Engineer: The target is the bacterial addiction module toxin RelE: MSYRIIPADNFSRELKRLTKKYPSLKEEIKEISNILLNKPKTGTPIGHGCYKVRLSTPDKPGGKSKGFRLITYIVSKKEIIFLLSIYDKSEVSTLKDWEIKLIIKELDNIIV

The starting nanobody is: EVQLVESGGGVVQPGRSLRLSCAASGFTLEDYIMHWVRQAPGKGLEWIGNIIQVGVPYYNPSLKSLVTISRDDSTNTLYLQMNSLRAEDTAIYYCARQRYYDGYSYYLNNLGYWGKGTLVTVSS

Here is the predicted structure of the unmutated complex.
Amino acid sequence: MSYRIIPADNFSRELKRLTKKYPSLKEEIKEISNILLNKPKTGTPIGHGCYKVRLSTPDKPGGKSKGFRLITYIVSKKEIIFLLSIYDKSEVSTLKDWEIKLIIKELDNIIV
Amino acid sequence: EVQLVESGGGVVQPGRSLRLSCAASGFTLEDYIMHWVRQAPGKGLEWIGNIIQVGVPYYNPSLKSLVTISRDDSTNTLYLQMNSLRAEDTAIYYCARQRYYDGYSYYLNNLGYWGKGTLVTVSS
């Protein structure tokens, strides 16, 4: 057991906003965090070591297809799982490829 | 003015538990990602864990079974509970507020605001 989870500021800011609307999302994030620690590459790969994880919550109808998306960045050599972003699929589109690349470039310099 | 003041350090015997506090002033704790970091004598910084705005903590895997991070928003205070302390846990313990700007670089070296630290000595 070796992976550690490091949330990015963008993820944390968006999670706070979303949990005001959908309070049970906090528990969903705790659950997916435990899954990620056991299986870091959970979800659909979207390039550059990033994955998209679909989440849902009882507070938001429509199941996982209309729920939330969690974007992760896995740095296997350092055993780090970055939580980059979370968004409500019904409100906004995902992070654009250039935004992901910029975030990753800056994160690769992190000393843990 | 932003201030972080750690307290609760001191000399404790091996095997004991200790709770450190970090009193925050000049800002609301729950609006920021907060960290605990320690530095043993002659060593570099070691990240212990963090707690994000919604109160979910994440830990250094090597310390996860020994530590718990919590927050009391009514007193604007961050806590670090440490159990089963060992001599190797002797260190200065710092709380830090994660820097909030458009970049995510230099995570440990650029956390922004740091407390002055509180010394924990684990000795018989």
């Amino acid at each position: 057991m070796s992976y550690r989870i490091i949330p990015a500021d963008n993820f944390s800011r968006e999670l706070k906003r979303l949990t005001k609307k959908y309070p049970s999302l906090k528990e969903e994030i705790k659950e997916i965090s435990n899954i990620l620690l056991n299986k870091p590459k959970t979800g659909t790969p979207i390039g550059h070591g990033c994955y998209k994880v679909r989440l849902s919550t009882p507070d938001k109808p429509g199941g996982k297809s209309k729920g939330f998306r969690l974007i992760t960045y896995i740095v296997s050599k350092k055993e780090i799982i970055f939580l980059l972003s979370i968004y409500d699929k019904s409100e906004v589109s995902t992070l654009k490829d250039w935004e992901i690349k910029l975030i990753i470039k800056e994160l690769d310099n992190i000393i843990v | 003015e932003v201030q972080l003041v750690e307290s609760g350090g001191g000399v404790v015997q091996p095997g004991r538990s200790l709770r450190l506090s970090c009193a925050a002033s000049g800002f609301t704790l729950e609006d920021y990602i907060m960290h605990w970091v320690r530095q043993a004598p002659g060593k570099g910084l070691e990240w212990i864990g963090n707690i994000i705005q919604v109160g979910v903590p994440y830990y250094n895997p090597s310390l996860k079974s020994l530590v718990t991070i919590s927050r009391d928003d009514s007193t604007n205070t961050l806590y670090l509970q440490m159990n089963s302390l060992r001599a190797e846990d002797t260190a200065i313990y710092y709380c830090a507020r994660q820097r909030y700007y458009d970049g995510y670089s230099y995570y440990l070296n650029n956390l922004g605001y740091w407390g002055k630290g509180t010394l924990v000595t684990v000795s018989s």

Analyst: All structures and binding changes here are computed predictions, not experimental observations.

Engineer: Numbering each chain sequentially, round one is Y100H, in the binder's CDR3. What happens?

Analyst: The starting design has no reliable pose, so Tyr100's contacts are unknown. The variant is a far better predicted binder and becomes the best design so far. His100 only grazes the target's Asp9 and Arg13, which hardly explains the gain; tyrosine may simply be too bulky here.

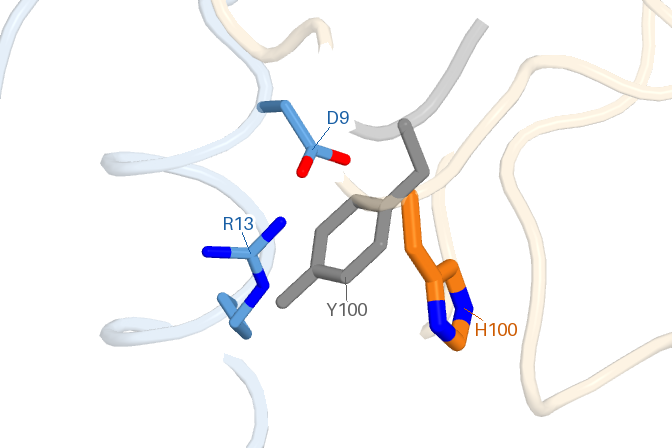
Y100H beside target Asp9 and Arg13, with the old side chain gray, the new one orange and target residues blue. Only one of the repeated predictions is pictured each time, with dashes for its possible hydrogen bonds; a bond that most other predictions lack is treated as absent in the text.

Engineer: On that background, what about I52Q/Q53F/V54Y in CDR2?

Analyst: Ile52 rests on target Pro7 and Ser12, and Gln53 on Ser12. Val54 lies against target Leu15 and Lys16, with a backbone hydrogen bond to Lys26. The result is a much poorer predicted binder, with no dependable pose. Two new rings may crowd the target helix, but no single replacement can be blamed.

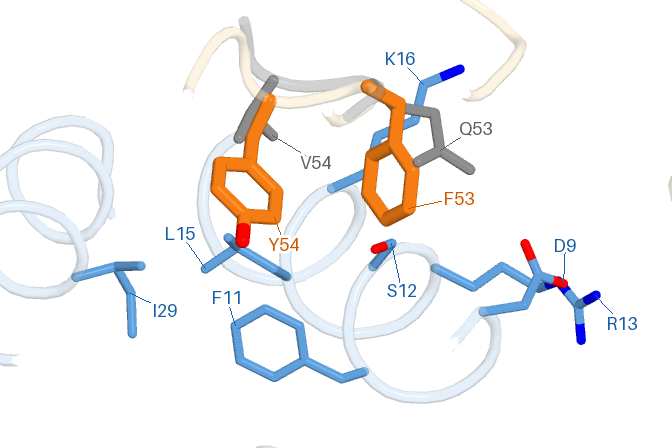
V54Y and Q53F laid onto the earlier pose, near target Ser12, Leu15 and Lys16.

Engineer: And Q53N/Y106G?

Analyst: Gln53 touches target Ser12, while Tyr106 in CDR3 has no consistent partner. This pair makes a far poorer predicted binder that cannot be placed reliably. Asparagine's shorter reach or glycine's added flexibility could be responsible.

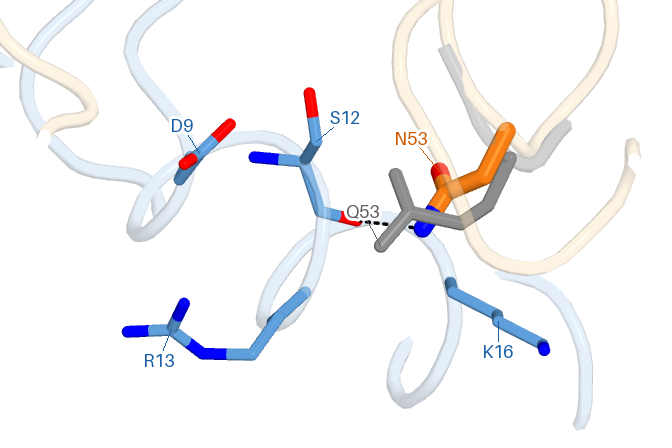
Q53N with target Asp9, Ser12, Arg13 and Lys16.

Engineer: Round four is D102S, in CDR3.

Analyst: Asp102 has no stable contact with the target. Serine gives a better predicted binder and is kept. It only brushes target Asp9, but the binder's Tyr104 now meets target Leu84 and Ile110, and its Tyr106 meets Ile80. Removing a negative charge near Asp9 plausibly lets the loop settle onto that hydrophobic surface.

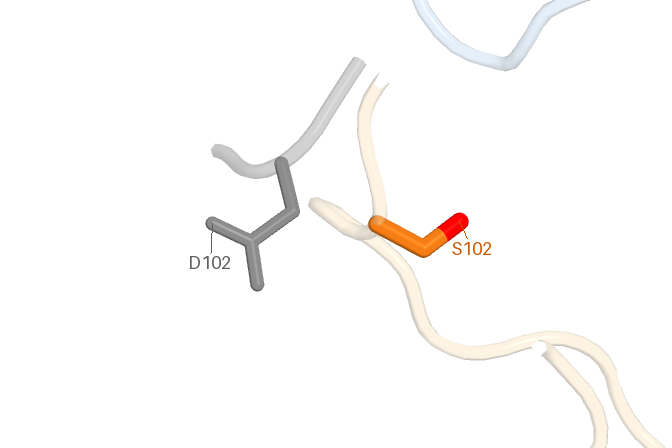
D102S, with no target residue close enough to draw.

Engineer: How does E30D/Y104L fare?

Analyst: Glu30 in CDR1 grazes target Lys16, and Tyr104 covers target Ala8, Leu84, Ile103 and Ile110. This is a better predicted binder, so the best design so far now carries E30D/Y100H/D102S/Y104L. Asp30 forms a salt bridge and a backbone hydrogen bond with Lys16, while Leu104 sits against target Leu84, Leu107 and Ile110. The binder's Gln53 also gains a hydrogen bond to target Ser12, and its Val54 reaches Thr19. The shorter acid may align better with the lysine, though the two replacements cannot be separated.

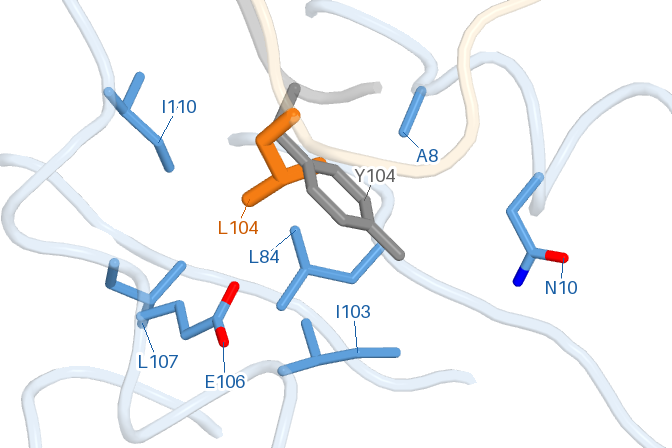
Y104L among target Ala8, Leu84, Ile103, Leu107 and Ile110.

Engineer: Next is I33P, in CDR1.

Analyst: Ile33 leans on target Ser12. With proline, the design is a far poorer predicted binder. Pro33 scarcely reaches Ser12, and the binder loses both Asp30's salt bridge to target Lys16 and Leu104's contact with Leu84. Proline restricts the backbone and lacks an amide hydrogen, so it may disturb the neighbouring loops.

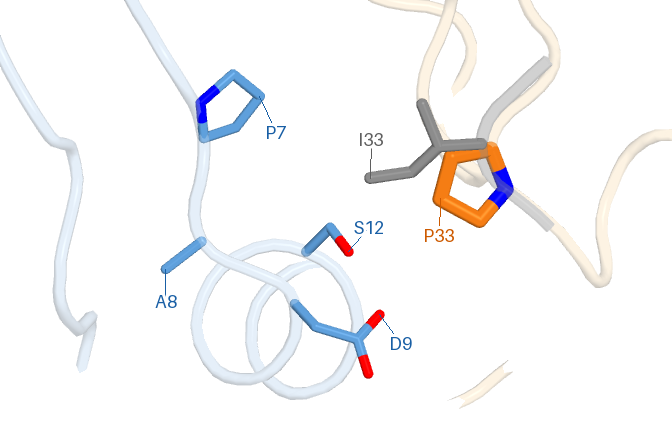
I33P near target Pro7, Ala8, Asp9 and Ser12.

Engineer: What does Q53F do alone?

Analyst: Gln53 hydrogen-bonds to target Ser12 and lies against Ser12 and Lys16. Replacing it yields a much poorer predicted binder. Phe53 touches target Ser12, Arg13 and Lys16 and has a backbone hydrogen bond to Ser12, but the binder's Val54 leaves target Thr19, and its Tyr58 stops packing against Ser33. The ring probably suits this polar spot badly and displaces the rest of CDR2.

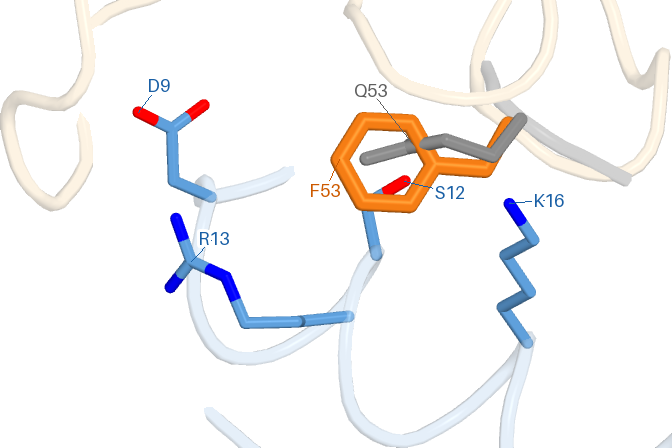
Q53F beside target Ser12, Arg13 and Lys16.

Engineer: Round eight combines V54R/Y101N/L104V.

Analyst: Val54 contacts target Leu15, Lys16, Thr19 and Lys26. In CDR3, Tyr101 has a backbone hydrogen bond to target Asp9, and Leu104 meets target Leu84, Leu107 and Ile110. The combination is a far poorer predicted binder, without a trustworthy pose. Arginine near two target lysines could be repelled, and valine may fall short of the hydrophobic patch, but neither effect is isolated.

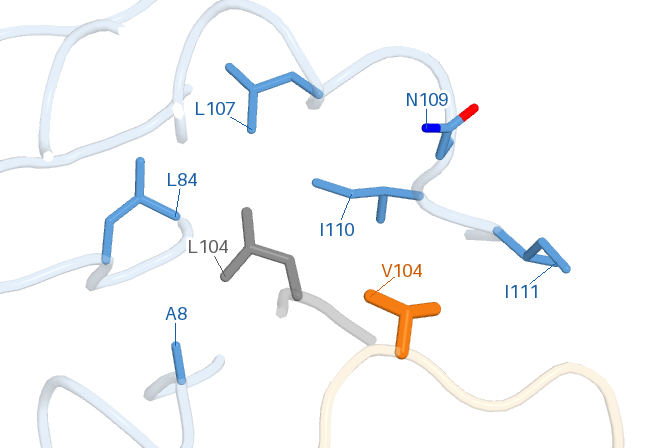
L104V laid onto the earlier pose, near target Leu84, Leu107 and Ile110.

Engineer: What about I52Q/Q53S?

Analyst: Ile52 sits on target Pro7 and Ser12, and Gln53 engages Ser12 and Lys16. A much poorer predicted binder results. Both new residues hydrogen-bond to Ser12, with Ser53 reaching its backbone, and binder Ile33 picks up target Pro7. However, the binder's Val54 and Leu104 lose target Thr19 and Leu84, respectively. The polar bonds apparently do not repay the lost packing.

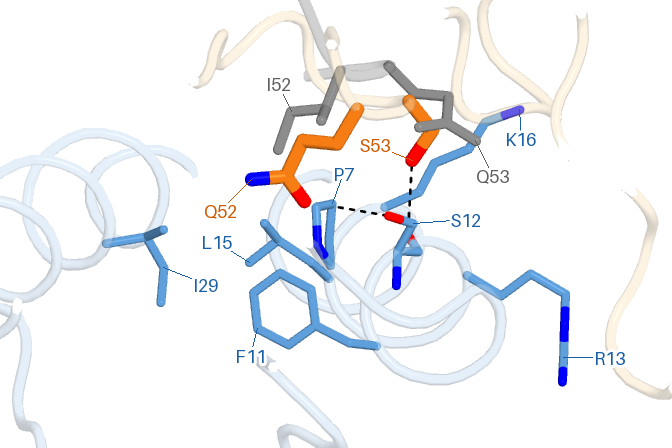
I52Q and Q53S with target Pro7, Ser12 and Lys16.

Engineer: And I52F?

Analyst: This changes the same isoleucine over target Pro7 and Ser12. The variant is a far poorer predicted binder, and no reliable pose emerges. Since phenylalanine is also hydrophobic, size and shape seem to matter here.

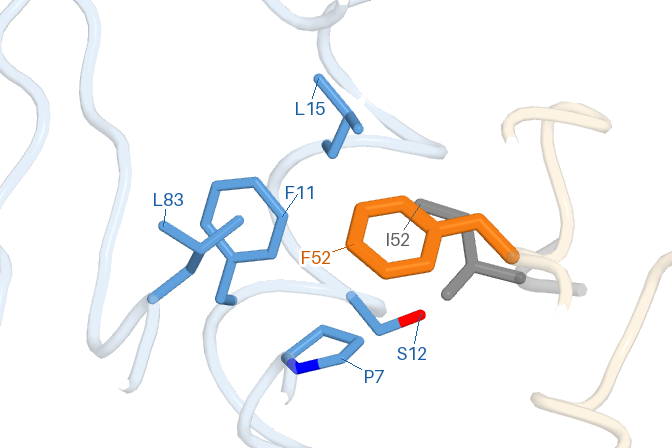
I52F near target Pro7, Phe11, Ser12, Leu15 and Leu83.

Engineer: Round eleven is I33Y.

Analyst: Ile33's partner is still target Ser12. Tyrosine makes the design a much poorer predicted binder. It hydrogen-bonds to the backbone of target Pro7 and Ala8 and presses against Pro7 and Ser12. Yet the binder's Asp30 loses its salt bridge, and its Gln53 stops packing against target Ser12 and Lys16. The larger residue appears to gain contacts at its neighbours' expense.

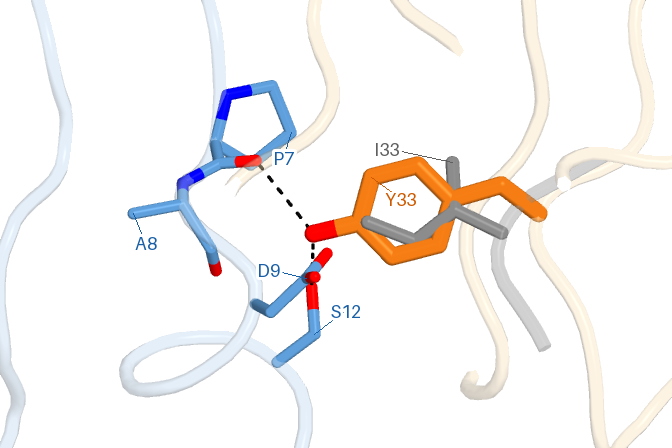
I33Y beside target Pro7, Ala8, Asp9 and Ser12.

Engineer: How about N50D/V54P, both in CDR2?

Analyst: Asn50 skims target Pro7. Val54 rests on target Leu15, Lys16 and Thr19, with its backbone bond to Lys26. Together the replacements give a far poorer predicted binder whose placement is uncertain. Proline could upset that backbone bond, and aspartate could put a charge against nonpolar Pro7.

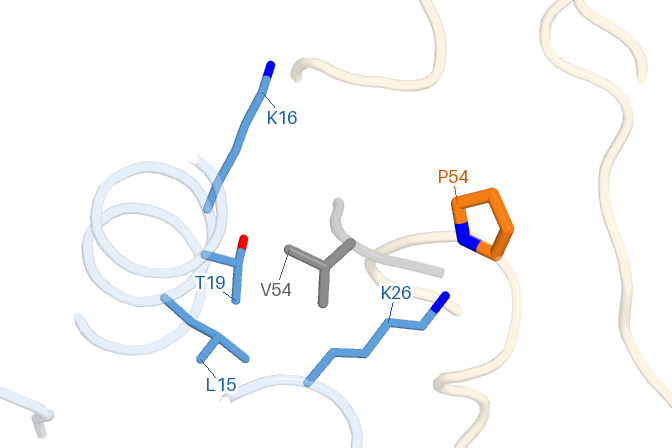
V54P laid onto the earlier pose, with target Leu15, Lys16, Thr19 and Lys26.

Engineer: What comes of Y58F, also in CDR2?

Analyst: Tyr58 lies against target Ile5, Pro7 and Ser33 and hydrogen-bonds to Ser33. Without its hydroxyl, the design is a far poorer predicted binder. Phe58 touches target Ile5, Pro7 and Leu83, but the hydrogen bond disappears and the pose shifts. The binder's Asn50 and Val54 gain packing against target Pro7 and Lys26, while its Val56 loses Lys26, Leu104 loses Leu84 and Asp30 loses the salt bridge. The hydroxyl likely helps hold the whole binder in register.

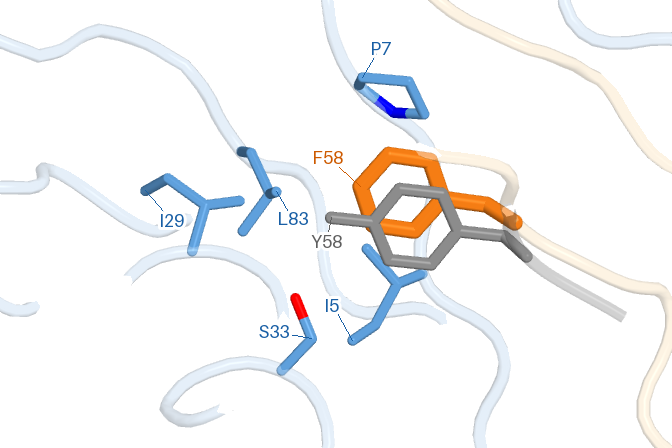
Y58F among target Ile5, Pro7, Ser33 and Leu83.

Engineer: Round fourteen is Y106I/Y107N, in CDR3.

Analyst: Tyr106 hydrogen-bonds to target Arg4 and touches Ile6 and Val112, whereas Tyr107 just brushes Arg4. The variant is about as good a predicted binder as the best design so far, which stays in place. Ile106 retains target Ile6, and Asn107 grazes target Ile110. Hydrophobic contact at 106 may be enough without the Arg4 bond.

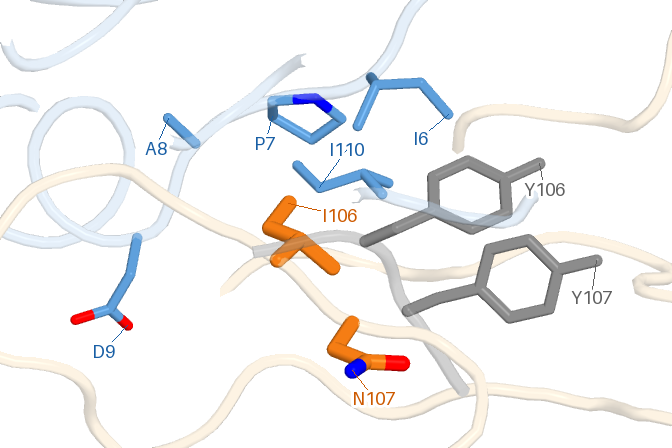
Y106I and Y107N near target Ile6 and Ile110, with the old binder laid onto the new pose.

Engineer: Then I33Y/Q53N/H100G?

Analyst: Ile33 and Gln53 share target Ser12, Gln53 also meets Lys16, and His100 lightly touches target Asp9 and Arg13. This is a much poorer predicted binder, lacking a dependable pose. I33Y is damaging alone and could account for it, leaving the other two effects unclear.

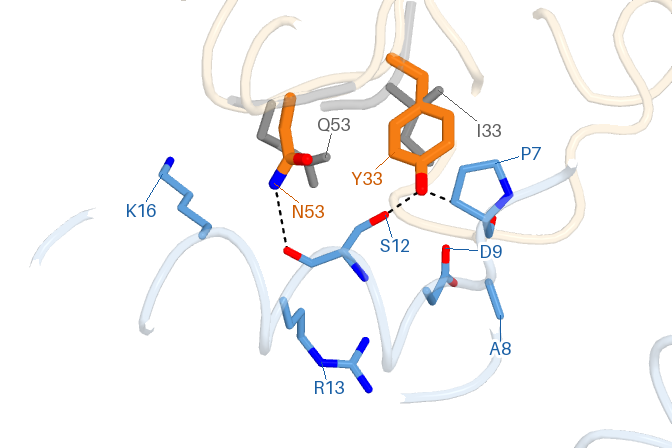
I33Y and Q53N with target Pro7, Ser12, Arg13 and Lys16.

Engineer: What does Y101H/N109V do?

Analyst: Tyr101 has its backbone bond to target Asp9, and Asn109, also in CDR3, skims target Ile111. The result is a comparable predicted binder and is not carried forward. His101 makes backbone hydrogen bonds to target Asp9 and Arg13, and Val109 grazes target Ile6. The pose shifts, and binder Leu104 loses target Leu84. A backbone bond can survive a side-chain change, which may explain the tolerance.

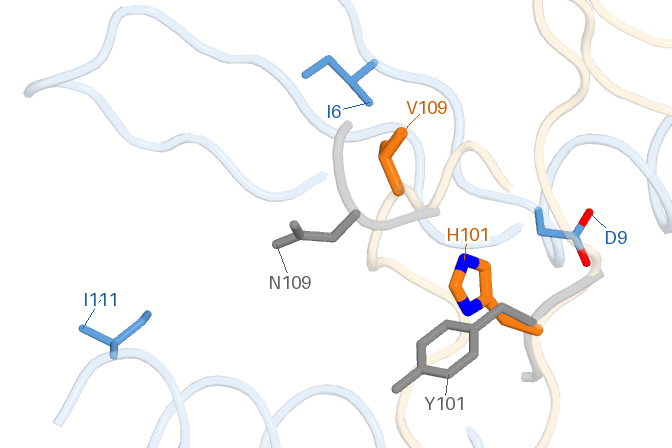
Y101H and N109V near target Ile6, Asp9 and Ile111.

Engineer: Round seventeen is N50M/H100K/L104Y.

Analyst: Asn50 hardly reaches target Pro7, His100 grazes target Asp9 and Arg13, and Leu104 rests on target Leu84, Leu107 and Ile110. The design is a better predicted binder, and all three replacements are kept. Met50 settles against Pro7, Lys100 only brushes Asp9, and Tyr104 spans target Ala8, Asn10, Leu84, Ile103 and Leu107, although binder Asp30 loses its salt bridge. Broader packing or a positive charge near Asp9 may help, but no replacement can take the credit alone.

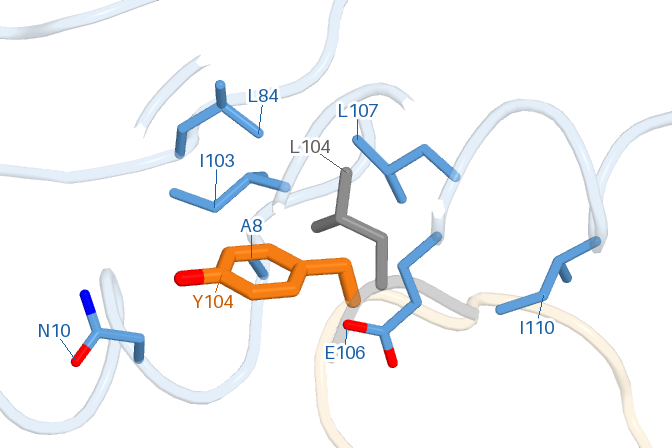
L104Y among target Ala8, Asn10, Leu84, Ile103 and Leu107.

Engineer: Which design is best overall?

Analyst: That one, a far better predicted binder than the start, from which it differs by E30D/N50M/Y100K/D102S: EVQLVESGGGVVQPGRSLRLSCAASGFTLDDYIMHWVRQAPGKGLEWIGMIIQVGVPYYNPSLKSLVTISRDDSTNTLYLQMNSLRAEDTAIYYCARQRKYSGYSYYLNNLGYWGKGTLVTVSS

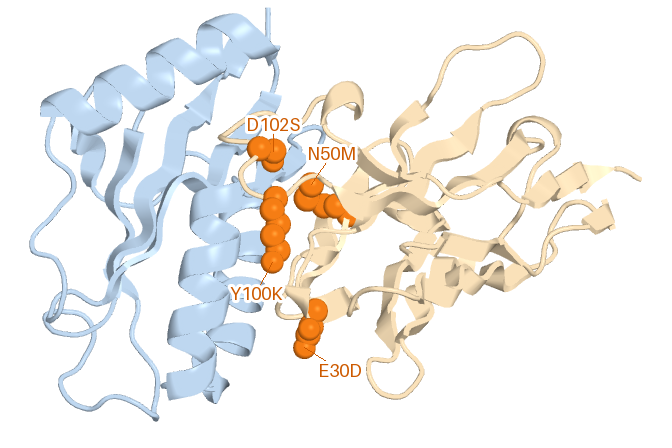
The final complex, with the target pale blue, the binder pale orange and side chains that differ from the start as orange spheres.

Engineer: What does this target want from a binder?

Analyst: The predictions favor a close fit of CDR1 and CDR2 around target Pro7, Ser12 and Lys16. On the binder, that means isoleucine at 33 and 52, polar glutamine at 53, and tyrosine at 58 to hydrogen-bond with target Ser33. Single replacements support each of these. Compact Val54, nonpolar Met50 and Asp30 also fit, though their evidence comes from combined replacements. In the final model, binder Asp31 supplies the salt bridge to target Lys16.

In CDR3, they favor histidine over tyrosine at 100, with lysine also accommodated, and neutral serine over aspartate at 102. Positions 101 and 102 make backbone hydrogen bonds to target Asp9. Leucine or tyrosine at 104 covers the patch around target Leu84, and tyrosine or isoleucine at 106 meets target Ile6.

They disfavor aromatic rings at binder positions 33, 52 and 53, proline at 33, and removing the hydroxyl at 58. Extra local contacts seem to be worth little when they pull the neighbouring residues off the target.